Researcher: The target is a putative transposase: MTDIFEPEGIYHIYNRAVGDEKLFKSDDNYFYFLEKFNNYLGNKVATLAYSLIPNHYHFLVKVNSGISDEQLVKAFSDFQNSYSKSYNKVFSRNGSLFQRKFKRKKIKSEEYLTRIIIYIHQNPVKHQLTKSPFEWRFSSFQAYLSDRSSKVSRELALEWFGGMEGFRIAHQENVEKYLPEDLLME

The starting binder is: QKKLDFKAFKEAMFELFGGGFYEPNEKNKKKIISLVEQADDKEFIKKFKELFNNGKYSEALDVYYEYKN

Structure prediction before any mutation:
Amino acid sequence: MTDIFEPEGIYHIYNRAVGDEKLFKSDDNYFYFLEKFNNYLGNKVATLAYSLIPNHYHFLVKVNSGISDEQLVKAFSDFQNSYSKSYNKVFSRNGSLFQRKFKRKKIKSEEYLTRIIIYIHQNPVKHQLTKSPFEWRFSSFQAYLSDRSSKVSRELALEWFGGMEGFRIAHQENVEKYLPEDLLME
Amino acid sequence: QKKLDFKAFKEAMFELFGGGFYEPNEKNKKKIISLVEQADDKEFIKKFKELFNNGKYSEALDVYYEYKN
Repeated sequence: MTDIFEPEGIYHIYNRAVGDEKLFKSDDNYFYFLEKFNNYLGNKVATLAYSLIPNHYHFLVKVNSGISDEQLVKAFSDFQNSYSKSYNKVFSRNGSLFQRKFKRKKIKSEEYLTRIIIYIHQNPVKHQLTKSPFEWRFSSFQAYLSDRSSKVSRELALEWFGGMEGFRIAHQENVEKYLPEDLLME
Repeated sequence: QKKLDFKAFKEAMFELFGGGFYEPNEKNKKKIISLVEQADDKEFIKKFKELFNNGKYSEALDVYYEYKN
């Protein structure tokens, strides 16, 4: 499922490891992955949310003005290839790490944007990695709760939630059943 | 025999970047450098510090991974 990237569009992006492989085997793999993402994508998108799971990832991004579909597809491919090369070397592994094509779906409704953010932050709970989004260290949820400077573009999304209180209240509910199936992407 | 405390390094990296995709601050950068300087591989220290001090964090982490393994 692949939509065309358009400047200023907002996209839910997903990929997973091949077979039973994991993308992350230790905590330092997670922040290495994020730093690679920043290197390749940081000047091409604003990151609104993410969740990193042992065998897959989710990002919600807004495409910067002037960035074409071809540029962004290439940047994501280069990012995944760079991470995969290092991963394979470190773990004495050969072959593809990621599924062949990452999935992307344009989000067209503000109503769905808040629900997708919640869904992404709740994904570790859905996969039984934690009991609460508060306890998963490898999602953007922590950035929204912090006053530290972050590469996550929190201010736009917080407006959609009506501020931090609205954000916190909204994350108390499971939202998966209130989203179109094609936006879930797993 | 490697002298880098990998547990302390990992904890310092979490403080620096966190799970929240944070911008590095100077206190935490100095902590990372202090830990790296305890390593027993001078070429690793030189390469890591050059990249890290110039804000090339992904490249510095590549050097760290080569050293760790």

Modeller: All structures and binding outcomes here are computed predictions, with no experiment behind them.

Researcher: Would F to A at binder position 21 disrupt binding?

Modeller: Yes, predicted binding is severely disrupted. This loop phenylalanine nestles among target L34, F37, N38, Y50, K151 and V152. Alanine keeps backbone hydrogen bonds to target S150 and K151 but loses the one to Y50 and all that packing, suggesting the ring is an anchor. The starting binder remains the template, our best design so far.

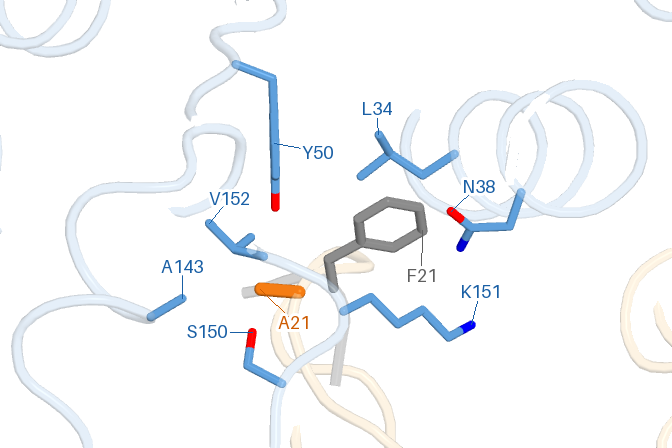
F to A at position 21 near target L34, Y50 and V152, with the old side chain gray, the new orange and target residues blue. These views use one predicted model apiece and draw its polar contacts as dashes; the description keeps to bonds found in a majority of the models.

Researcher: Rank E to F at position 23, plus N to S at 69, against the template.

Modeller: They look equivalent in predicted binding, so neither substitution stays. Loop residue F23 gives up a salt bridge to target K151, keeps the backbone bond to S149 and adds packing against S150. S69 loses a glancing contact with target V90. Gains and losses may cancel.

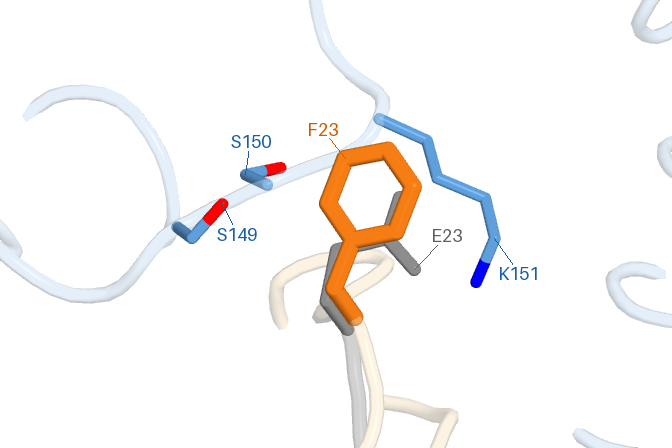
E to F at position 23, with target S149, S150 and K151.

Researcher: Does the variant with Y to K at position 22 bind less or more avidly?

Modeller: Far less avidly, as modelled. The loop tyrosine lies against target S146, R148 and S150. Lysine touches only R148, bringing two positive charges together. Repulsion and lost ring packing probably both hurt.

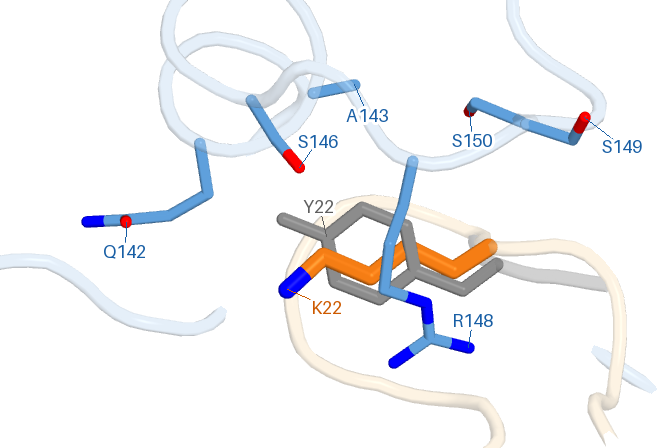
Y to K at position 22, with target S146, R148 and S150.

Researcher: Classify P to R at position 24: enhancing, neutral or detrimental?

Modeller: Detrimental to predicted affinity. Proline only grazes target K151. Arginine forms a salt bridge with target E35 but sits near the positive K151, and binder L16, F21 and Y22 each lose a backbone hydrogen bond. Proline may help hold the loop's shape.

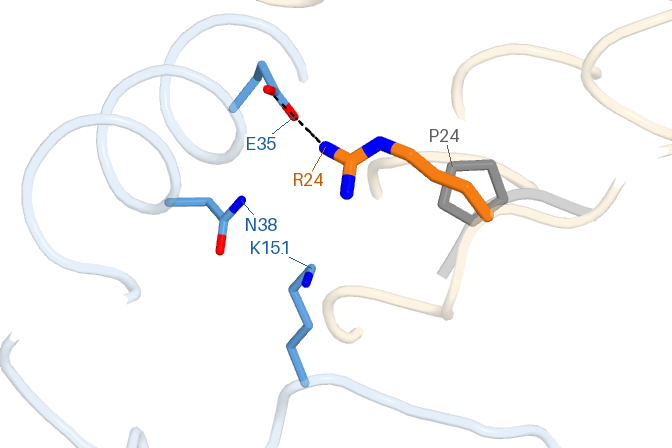
P to R at position 24, with target E35, N38 and K151.

Researcher: Do D to V at position 62 and E to M at 66 together reduce binding?

Modeller: Yes, they are predicted to. In the binder's fourth helix, valine still rests against target Y32 but loses aspartate's hydrogen bond to it. Methionine exchanges a salt bridge with target K89 for a faint touch on V90. Either polar loss could be responsible.

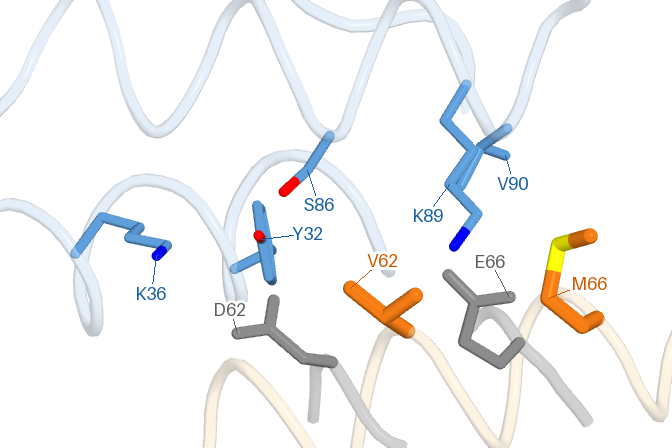
D to V at position 62 and E to M at 66, with target Y32, K89 and V90.

Researcher: Would F to Y at position 14 disrupt binding?

Modeller: No, modelled binding looks undisturbed. From the first helix, either ring meets target F31 and R137, though tyrosine loses contact with F138. Its hydroxyl finds no target partner, and the template keeps phenylalanine.

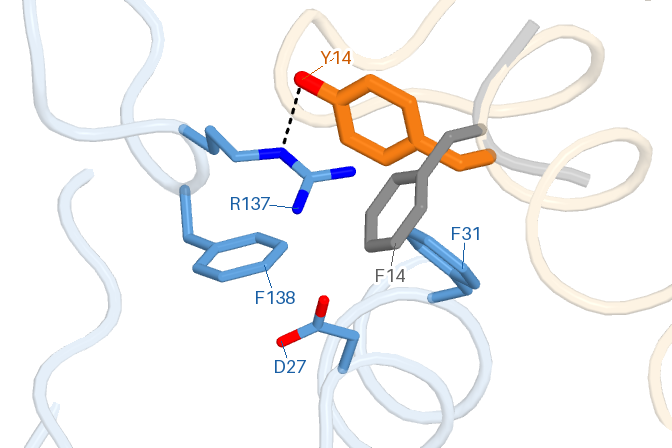
F to Y at position 14, with target F31, R137 and F138.

Researcher: Which binds more strongly, the template or the variant with Y to W at position 65?

Modeller: Neither; the predictions are comparable. In the fourth helix, tyrosine hydrogen-bonds to the backbone of target D28 and contacts Y32 and V90. Tryptophan leaves D28 but also reaches target N29, S86, Y87 and F91. Broader packing may merely offset lost hydrogen bonding. Tyrosine stays.

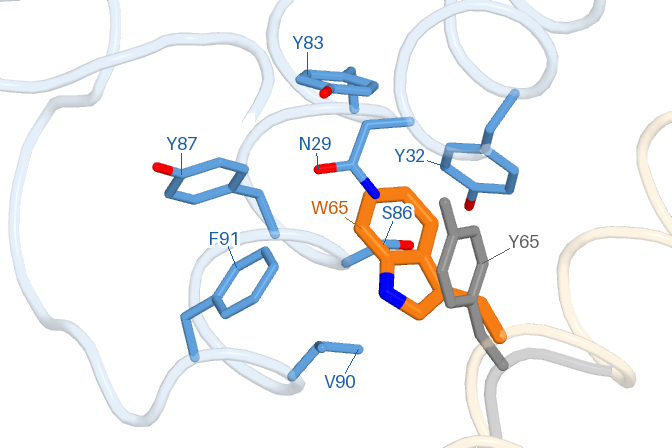
Y to W at position 65, with target Y32, Y87, V90 and F91.

Researcher: With G to D at position 19, does the binder hold less or more avidly?

Modeller: Less avidly, by prediction. The backbone hydrogen bond to target Y50 survives, but binder L16 loses its bond to target R148. Glycine may allow a loop shape that aspartate strains, though the contacts don't settle this.

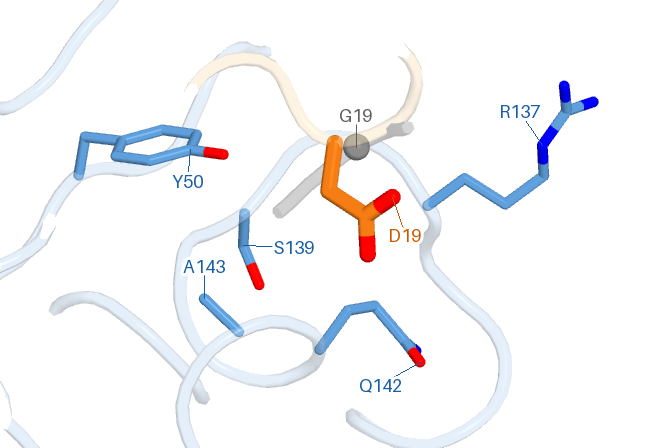
G to D at position 19, with target Y50, R137 and S139.

Researcher: Is Y to F at position 22 enhancing, neutral or detrimental?

Modeller: Enhancing for computed affinity, and this variant becomes the template. The ring keeps its packing against target S146, R148 and S150 and adds A143, although a backbone bond to K151 goes. Removing the hydroxyl plausibly suits the nonpolar methyl group of A143.

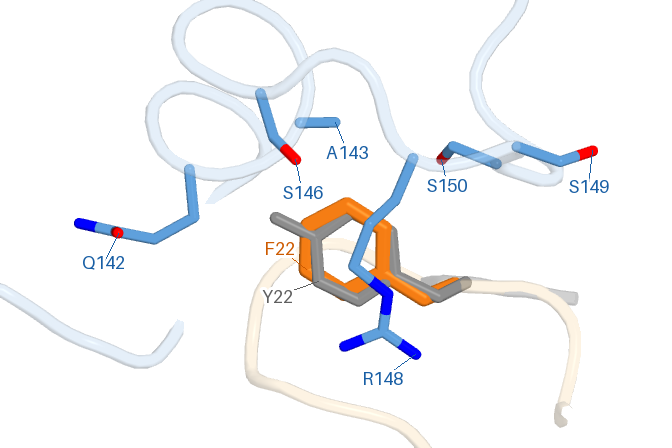
Y to F at position 22, with target A143, S146, R148 and S150.

Researcher: Does F to W at position 21 reduce binding?

Modeller: No, predicted binding holds. Tryptophan occupies the same pocket, adding contact with target T47 and a hydrogen bond to E35. Its backbone bond to target Y50 disappears, as does binder E15's to target R148, perhaps cancelling the gain. The template is unchanged.

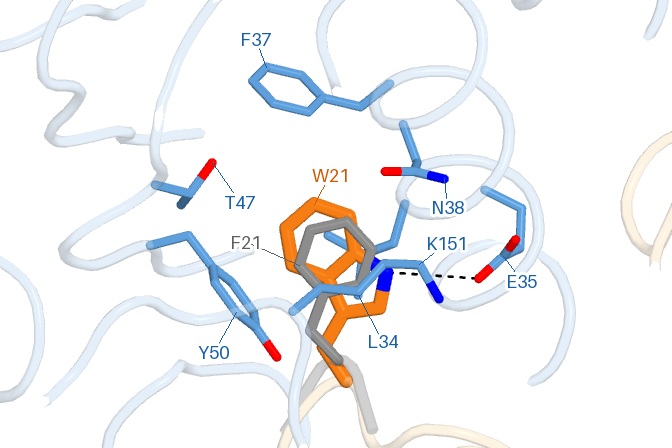
F to W at position 21, with target E35, T47 and Y50.

Researcher: Would S to A at position 58 disrupt binding?

Modeller: No, it enhances modelled binding and joins the template. Serine hydrogen-bonds to target N39 and touches Y32 and K36, whereas alanine sits against E35 and K36. Alanine favors helices and may fit the nonpolar stems of those charged side chains, which could outweigh the lost bond.

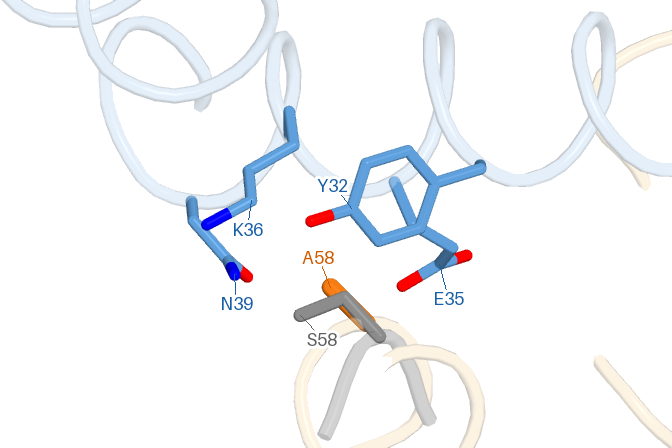
S to A at position 58, with target Y32, E35, K36 and N39.

Researcher: Rank F to Y at position 14 against this template.

Modeller: They are level in predicted binding. Both rings contact target F31 and R137. Binder E66 gains a salt bridge to target K89 without evident benefit, and phenylalanine stays.

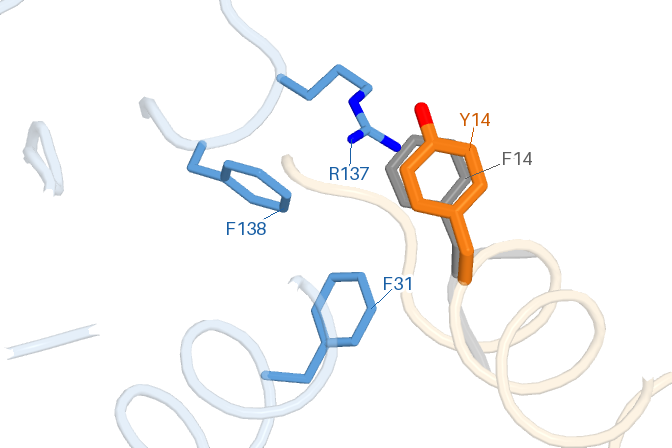
F to Y at position 14, with target F31, R137 and F138.

Researcher: Does combining M to L at position 13 with F to W at 21 make binding less or more avid?

Modeller: More avid, as computed, and both enter the template. In the first helix, methionine presses against target F31, while leucine only brushes F31 and D28. Tryptophan again reaches target T47 and hydrogen-bonds to E35, giving up N38 contact and the backbone bond to Y50. Binder F17 gains packing against target E35, and binder E59 a hydrogen bond to target N39. Tryptophan alone is neutral on an earlier template and leucine is untested alone, so neither earns sole credit.

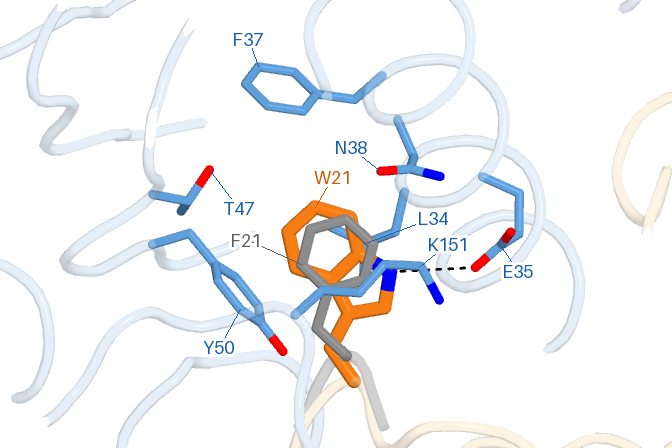
F to W at position 21, with target L34, E35, T47 and Y50.

Researcher: Classify E to G at position 59 together with Y to P at 65.

Modeller: Strongly detrimental to predicted affinity. Glycine loses the hydrogen bond to target N39. Proline retains contact with target V90 but loses tyrosine's bonds to D28 and N29 and its packing against Y32. Both substitutions also tend to destabilize helices, and their effects can't be separated here.

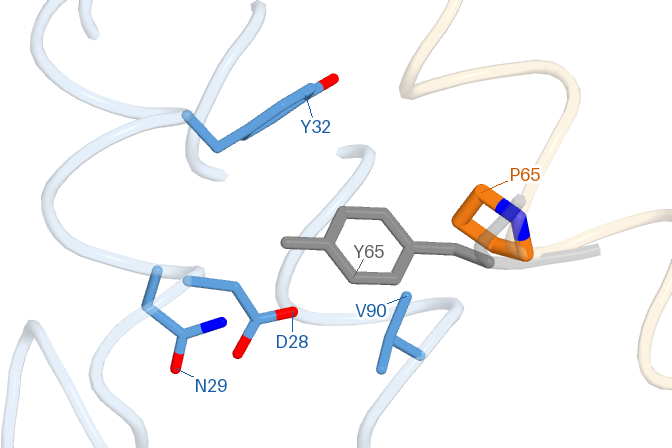
Y to P at position 65, with target D28, N29, Y32 and V90.

Researcher: Does F to Y at position 14 reduce binding on the current template?

Modeller: No, binding is expected to hold. Packing against target F31 and R137 persists, although binder D62 loses a salt bridge to target K36. The substitution is not carried forward.

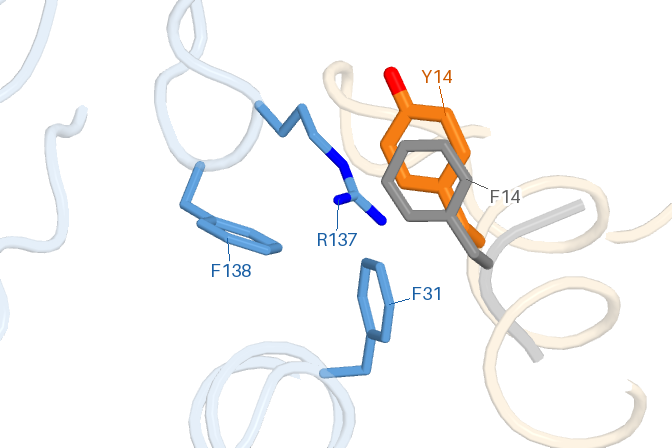
F to Y at position 14, with target F31, R137 and F138.

Researcher: Would D to E at position 62 disrupt binding?

Modeller: No, predicted binding looks undisturbed. Both acids hydrogen-bond to target Y32 and S86, lean on Y32 and pair with K36, so the site seems to tolerate the extra length. Aspartate stays.

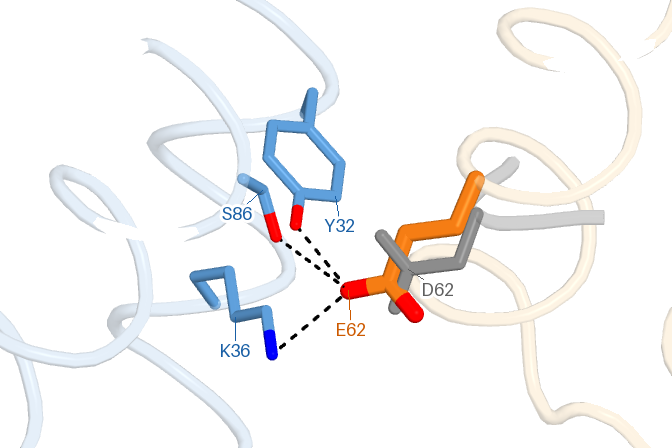
D to E at position 62, with target Y32, K36 and S86.

Researcher: Which design is best overall?

Modeller: The one carrying L13, W21, F22 and A58, predicted to bind far better than the start: QKKLDFKAFKEALFELFGGGWFEPNEKNKKKIISLVEQADDKEFIKKFKELFNNGKYAEALDVYYEYKN

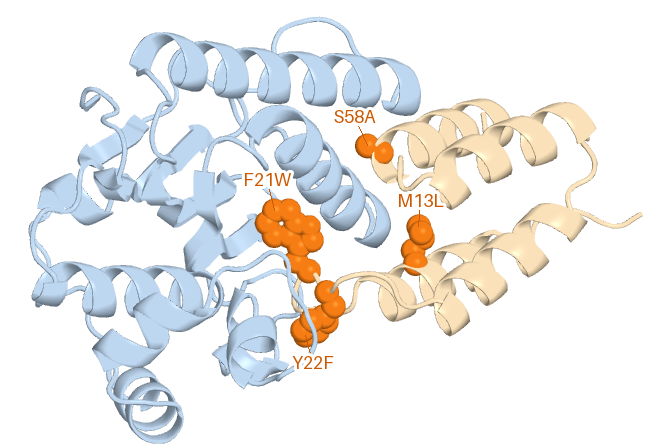
The final complex, with the target pale blue, the binder pale orange and side chains that differ from the start as orange spheres.

Researcher: What does this target want from a binder?

Modeller: The predictions favor a loop with two aromatic anchors: tryptophan or phenylalanine at 21, among target L34, F37, Y50 and V152, and phenylalanine at 22, beside target A143 and R148. The loop's backbone bonds to target Y50 and S149 through K151, with binder G19 and P24 probably supporting its shape.

On the helices, they favor phenylalanine or tyrosine at 14 against target F31, alanine over serine at 58, an acid at 62 facing target Y32 and K36, and a large aromatic at 65 over target Y32 and V90. Leucine at 13 is supported only alongside W21.

They disfavor shrinking 21 to alanine, positive residues at 22 or 24, aspartate at 19, nonpolar replacements at 62 and 66 together, and glycine at 59 combined with proline at 65.